# Designing a minibinder against an ASCH domain

The surface this binder covers, on an ASCH domain-containing protein from Rhodospirillales, mixes several kinds of chemistry. It includes an arginine-rich loop, a region of hydrophobic and acidic side chains, and a loop running into a strand that offers aromatic rings and exposed backbone.

Target sequence: MARTEDILISVHPRHVDSMLSGRKTVELRRRPLKLSAGCRVWIYCTLPRGSVEAIGVVAEVVAAAPSVIWRDYGEQCGITKAEFDAYYEGAGTAYVVVFSLVTKLPSTFALGEIRRHLASFQPPQFFKRLLADGPELNLFNSALPLPVAA

The starting binder is a helical protein of 71 residues: MRLNPEDYSNPNELLSEVLKEAGIDPEELAYDEYSFEEAAEIVRRVLRKYGFSEEMIELVLKQLRKDYQPI

Folding the sequences together gives this model.
């Protein structure tokens, strides 16, 4: 498998709550995305919470007409049909990131805490790749039981 | 390639072409380098340069705002 890279995304608090409850297992987009199955996705919950709170794993990325996506994933989107239709108004293709799991972090990172370690840190507008062994990823990994420098 | 107003009736398809013209390709993660406001300014500038109506520009910007709203 190509080296899976960690991604950081920004998600509104309502949708983070839906992800953690299991009601939302897909992320909807309007433009193509290059993400691989197995990619770890760190989730920044936007203001007012303003923190990295969760981690997910990509199961697959799907592209299809919005009507097909609603048929196949509508109950996993965490939104109403009206909201879905408004989001895809004018679009011929929907792009869907399917998560295999989204887990709340044992320790979360408030934006101010992140910036105390990484003064120039900015949450992404869309998403951004986290450099292997980079300072952002090293900080976030410290919240996991996964291997960290002993 | 030049953008011709007579060739576009769908604001979402036009947005795709404007983004390519400006080098803001989501597959290359270029979207994250621009706030909505910065991207909107670039889109307006390109569309005005090629003579698109203000009405079409507003419709295109409506599509761009949706691109920036995770759901």
């Amino acid at each position: 498998m190509a080296r899976t890279e960690d991604i950081l995304i920004s998600v509104h608090p309502r949708h983070v709550d839906s992800m953690l409850s299991g009601r939302k297992t897909v992320e909807l987009r309007r433009r193509p995305l290059k993400l691989s199955a197995g990619c770890r996705v760190w989730i920044y919950c936007t203001l007012p919470r303003g923190s990295v709170e969760a981690i997910g794993v990509v199961a697959e990325v799907v592209a299809a007409a919005p009507s097909v996506i609603w048929r196949d994933y509508g109950e996993q989107c965490g939104i109403t049909k009206a909201e879905f239709d408004a989001y895809y108004e004018g679009a011929g293709t929907a792009y869907v990131v399917v998560f295999s799991l989204v887990t709340k972090l044992p320790s979360t990172f408030a934006l101010g805490e992140i910036r105390r370690h990484l003064a120039s840190f900015q949450p992404p507008q869309f998403f951004k790749r986290l450099l292997a062994d980079g300072p952002e990823l090293n900080l976030f990994n410290s919240a996991l039981p996964l291997p960290v420098a002993a | 390639m030049r953008l011709n107003p007579e060739d576009y009736s769908n604001p979402n398809e036009l947005l795709s072409e404007v983004l390519k013209e400006a080098g803001i390709d989501p597959e290359e993660l270029a979207y994250d380098e621009y706030s909505f406001e910065e991207a909107a300014e670039i889109v307006r500038r390109v569309l005005r340069k090629y003579g698109f109506s203000e009405e079409m520009i507003e419709l295109v910007l409506k599509q761009l705002r949706k691109d920036y709203q995770p759901i």

All structures and outcomes here are computed, and none has been tested by experiment. Each design is made from and compared with the baseline, the best design so far. Its mutations carry forward only if it becomes the new baseline.

## D67E

The predicted effect of D67E is negative. In helix 4 of the binder, aspartate forms salt bridges with target R30 and R31, and glutamate keeps them. Binder K66, however, now lies near the like charge of target R30. The extra methylene may disturb a closely fitted cluster of charges.

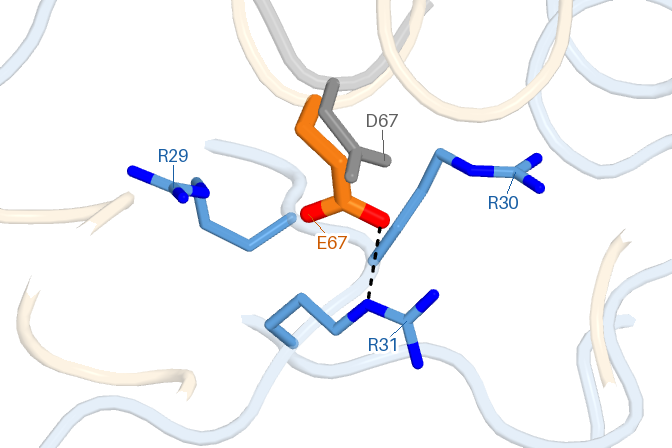
D67E beside target R30 and R31, with the old side chain gray, the new one orange and target residues blue. Dashes in these pictures mark polar contacts in a single prediction; the text goes by what most predictions agree on, which may be fewer bonds.

## E27Y, Q69V and I71D

Together, E27Y, Q69V and I71D are expected to reduce affinity greatly. In the baseline, binder E27 in helix 2 rests against target P32. In the binder's tail, Q69 grazes target Y87, and I71 nestles among target L28, I79 and Y87. The mutant cannot be placed reliably. A charge facing that hydrophobic patch is a plausible cause, though it is not tested alone.

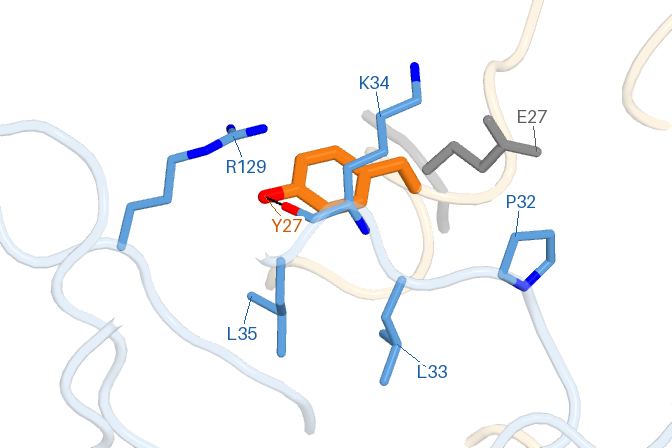
E27Y with target P32, L33 and K34.

## P70N

Predicted affinity rises with P70N, which becomes the baseline. The tail proline only brushes target S10, H12 and R29. Asparagine settles against target H12, and neighboring binder Q69 now lies against target Y87. Removing proline's backbone constraint may let the tail fit more closely.

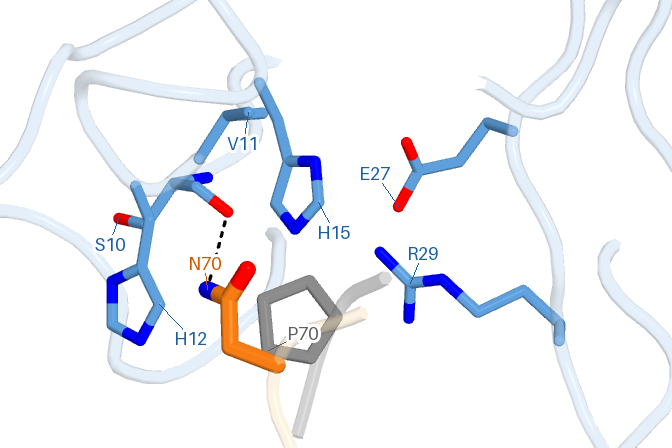
P70N near target S10, H12 and R29.

## Y31E

Y31E is computed to be strongly unfavorable. The tyrosine, in helix 2, contacts target F126 and hydrogen-bonds through its backbone to target Q125. Glutamate bonds to the target backbone from Q125 to F127, but binder D32, Y34 and Q63 lose hydrogen bonds. The new polar contacts apparently cannot make up for these and for the aromatic ring.

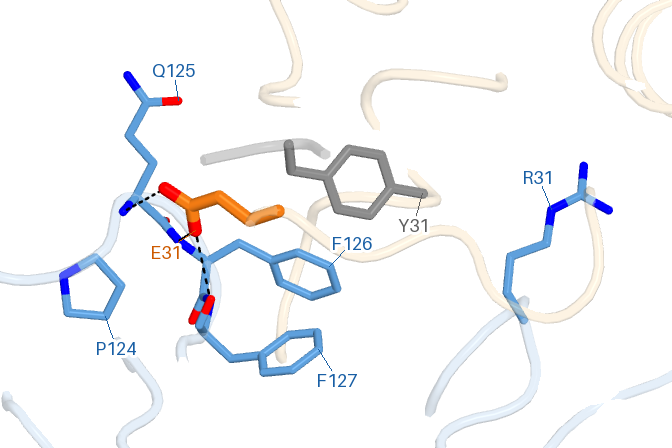
Y31E beside target P124 through F127.

## I71S

With I71S, predicted affinity falls steeply. The binder's terminal isoleucine sits against target I79 and Y87, whereas the serine variant has no dependable bound position. This suggests that I71 is a hydrophobic anchor, which a small polar side chain cannot replace.

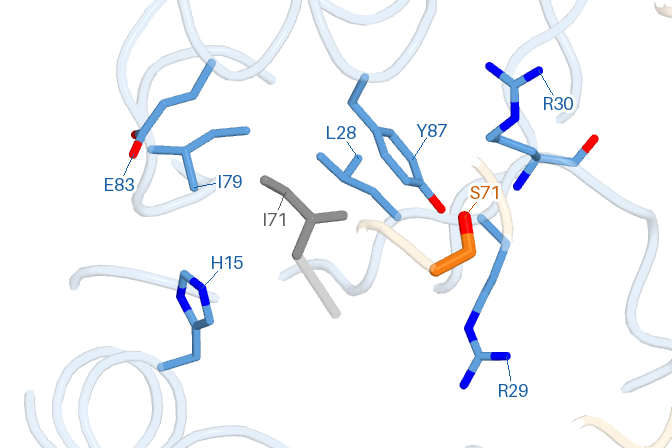
I71S overlaid on the baseline pose, near target I79 and Y87.

## N12D and S16L

The pair N12D and S16L comes out ahead in the prediction and becomes the baseline. Both sit in helix 1. Aspartate turns asparagine's hydrogen bonds with target R30 and R31 into salt bridges, while leucine trades serine's hydrogen bond to target R31 for packing against it. Arginine has a charged tip and a hydrocarbon stem, so either mutation could help.

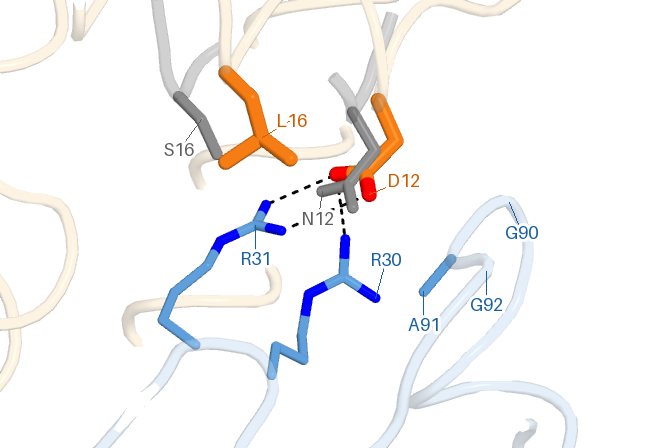
N12D and S16L with target R30, R31 and G90.

## D25N, D32E and K66R

Combining D25N, D32E and K66R has a negative predicted effect. Binder loop position 25 loses a faint contact with target K34. Binder E32 reaches more of the target backbone around F126, and R66 keeps the lysine's salt bridge to target E89. Elsewhere, binder A30 loses its backbone hydrogen bond with target F127, and binder Y31 loses its packing there, which may outweigh the gains.

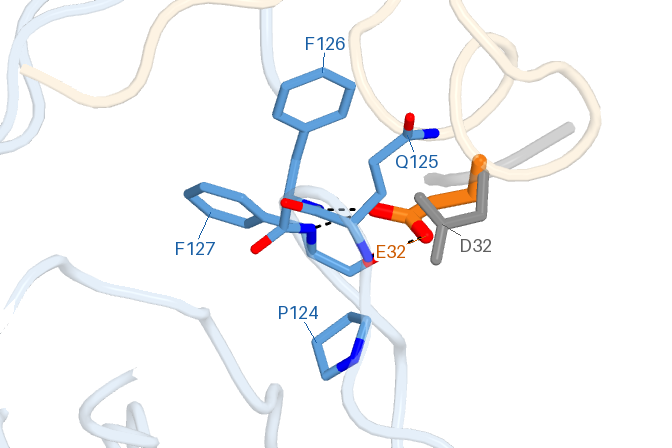
D32E alongside target P124 through F127.

## Q63N and I71V

Q63N with I71V comes out far behind in the prediction. Both shorten a side chain. In helix 4, asparagine keeps the hydrogen bond to target R30 but loses that to the backbone of target E89. Valine contacts target L28 and Y87 but no longer I79. Reach may matter at either position.

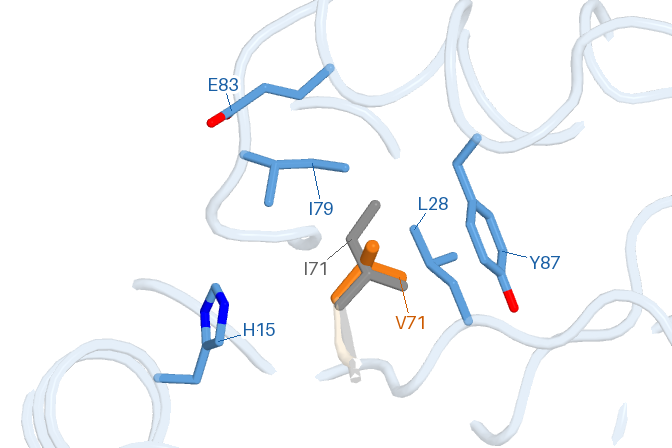
I71V among target L28, I79 and Y87.

## K66D and N70P

K66D and N70P are expected to reduce affinity sharply. In helix 4, aspartate gives up the lysine's salt bridge with target E89 and its hydrogen bond to the backbone of target A86. Proline undoes the earlier tail improvement, pulling away from target H12 and F126. Both losses probably contribute.

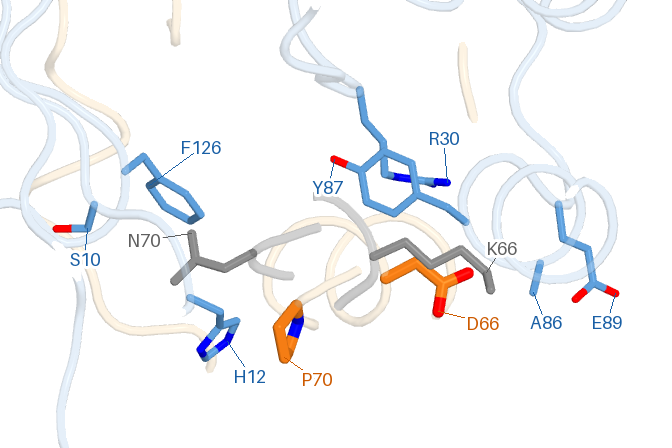
K66D and N70P with target H12, A86, E89 and F126.

## L16M, D32S and Q69Y

L16M, D32S and Q69Y are computed to be favorable, and this design becomes the baseline. Flexible methionine extends leucine's contact with target R31 to P32, and binder L15 now meets target R31 too. Serine drops the aspartate's hydrogen bond to target Q125, while tyrosine takes over glutamine's contact with target Y87. Better nonpolar packing may explain the gain, but no single mutation can be credited.

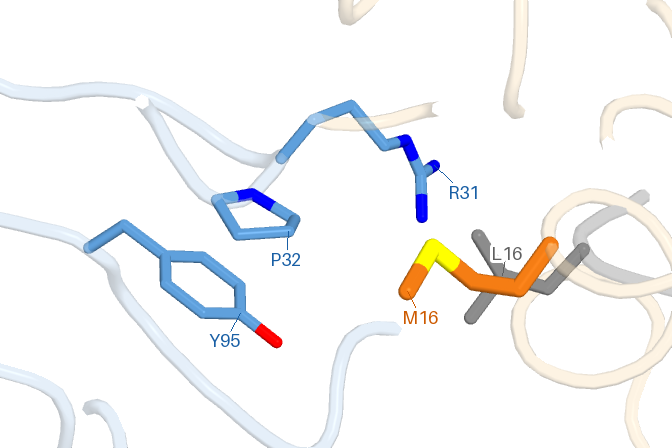
L16M near target R31, P32 and Y95.

## E28N and Y50H

The predicted effect of E28N with Y50H is strongly negative. Binder E28, in helix 2, forms a salt bridge with target R129 that neutral asparagine cannot keep, and binder M16 and P26 slip off target P32. Position 50, in helix 3, makes no lasting target contact with either side chain. The lost charge pair is the visible suspect, although Y50H could affect the binder's fold.

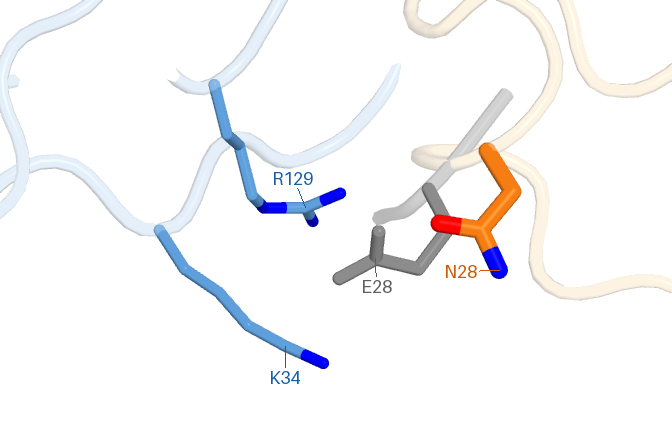
E28N with target K34 and R129.

## E27Y and N70Y

E27Y and N70Y leave predicted affinity about the same, so the baseline stays. Binder Y27 spreads from target P32 onto L33 and K34. Binder Y70 loses asparagine's hydrogen bond to target H12 but still lies against it, and reaches target F126 and the Q125 backbone. Wider contact need not improve a prediction.

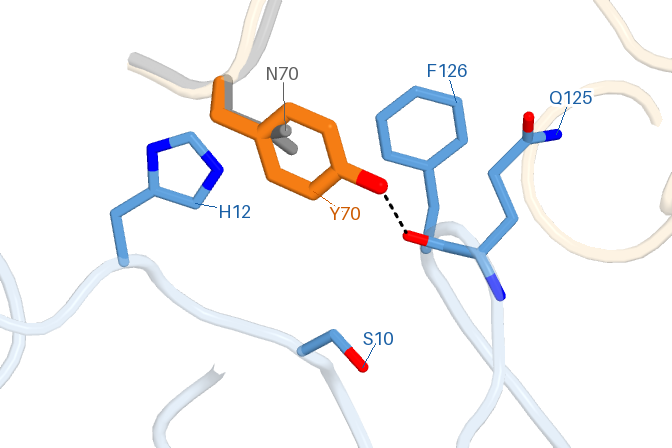
N70Y near target H12, Q125 and F126.

## A30L, Y31F and Q63M

Predicted affinity falls with A30L, Y31F and Q63M. In helix 2, leucine adds contact with target R29 and L33. Phenylalanine stays against target F127 through R129 but lacks the hydroxyl that bonds to the backbone of target K34. Methionine forfeits glutamine's hydrogen bonds to target R30 and E89. The added hydrophobic contact seems not to repay these polar losses.

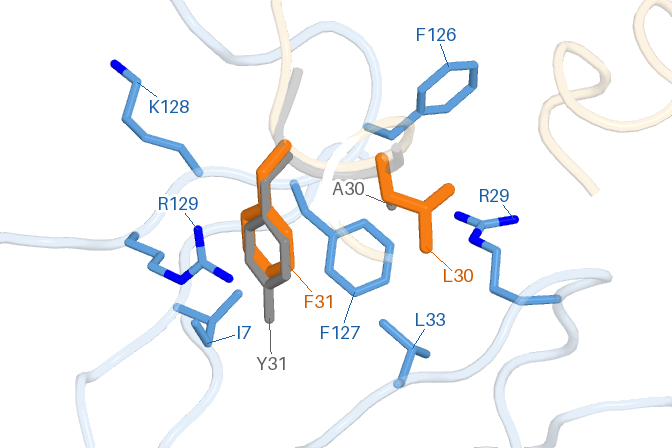
Y31F and A30L with target I7, L33 and F127 through R129.

## D12E, Y31F and Y68N

D12E, Y31F and Y68N are computed to be highly unfavorable. They lengthen the acid paired with target R30 and R31, remove the hydroxyl bonded to target K34, and take away a helix 4 ring that lies against target Q125 and F126. No trustworthy complex emerges, so contacts cannot show which matters most.

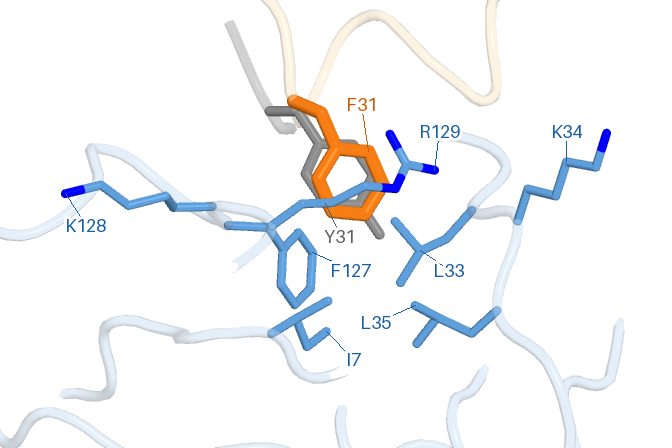
Y31F near target K34 and F127 through R129.

## Y34A, K66I and Y68N

The design with Y34A, K66I and Y68N falls far behind in the prediction, and its placement on the target is uncertain. Binder loop residue Y34 bonds to target Q125 through its backbone, as alanine could in principle. Isoleucine, however, cannot pair with the charge of target E89, and asparagine again removes the ring facing target F126.

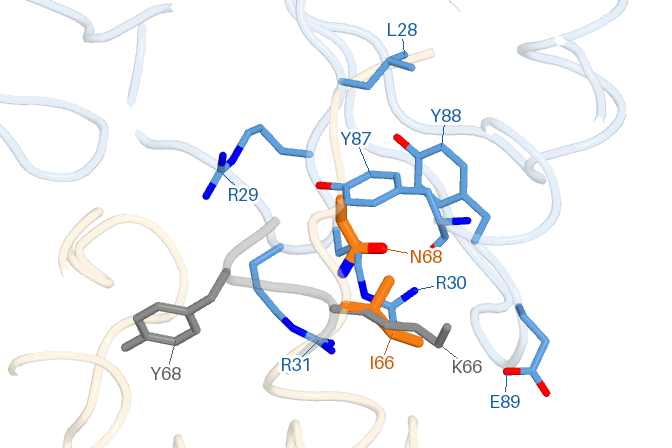
K66I and Y68N overlaid on the baseline pose, near target R30, Y87 and E89.

## N70K

N70K is about neutral in the prediction and is not kept. Lysine exchanges the hydrogen bond to target H12 for one to the backbone of target Q125, and lies along target S10, H12 and F126. The earlier gain at this position may thus owe more to removing proline than to asparagine itself.

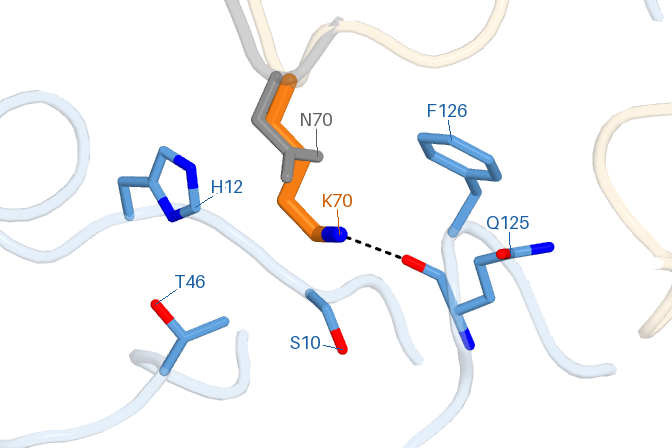
N70K with target S10, H12, Q125 and F126.

## Y31K, E33G and Y69Q

A large drop in affinity is predicted for Y31K, E33G and Y69Q. They remove the ring against target F127 through R129, a loop side chain bonded to the backbone of target Q125, and the ring against target Y87. The mutant finds no well-defined binding mode. Lost aromatic packing and a looser glycine loop could both contribute.

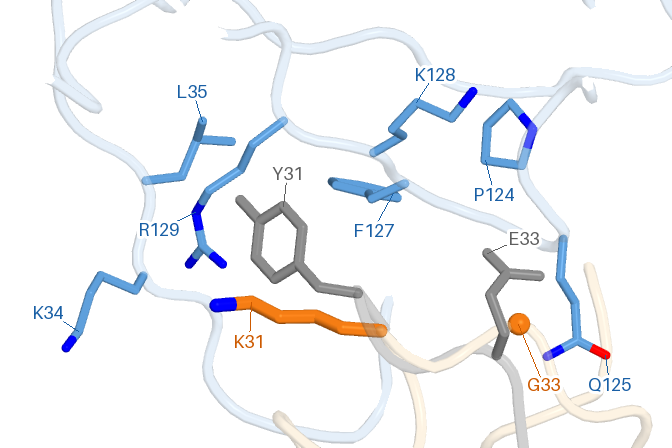
Y31K and E33G overlaid on the baseline pose, near target K34, Q125 and F127.

## The final design

The best design is the baseline reached with L16M, D32S and Q69Y. It differs from the start by N12D, S16M, D32S, Q69Y and P70N, and comes out far ahead of it in the prediction, with a confidently modelled interface.

Final sequence: MRLNPEDYSNPDELLMEVLKEAGIDPEELAYSEYSFEEAAEIVRRVLRKYGFSEEMIELVLKQLRKDYYNI

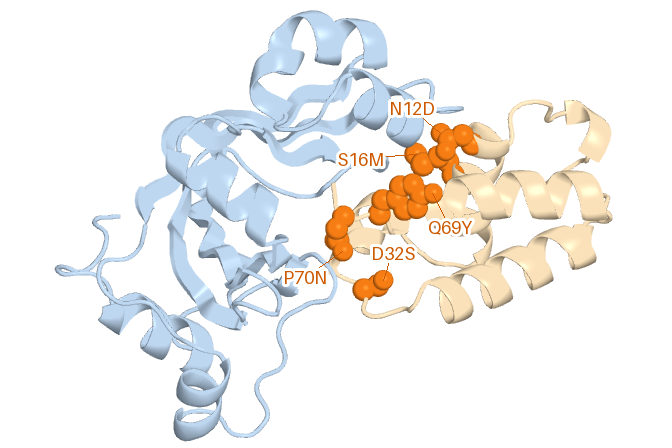
The final complex, with the target pale blue, the binder pale orange and side chains that differ from the start as orange spheres.

## What this target wants from a binder

The predictions favor meeting target R30 and R31 with short acids at binder positions 12 and 67, supported by nonpolar side chains at 15 and 16. They also favor a hydrophobic isoleucine at 71 against target I79 and Y87, and tyrosine at 31 near target F127. Single mutations support the choices at 31, 67 and 71.

Combined mutations suggest, less directly, keeping binder E28 opposite target R129, binder Q63 and K66 by target R30 and E89, and aromatic rings at binder positions 68 and 69. Binder position 70 is tolerant, accepting asparagine, lysine and apparently tyrosine.

The predictions argue against proline at 70, a small polar residue at 71, a charge at 31 and a longer acid at 67. Designs that give up established salt bridges also fare poorly, even when they add contacts elsewhere.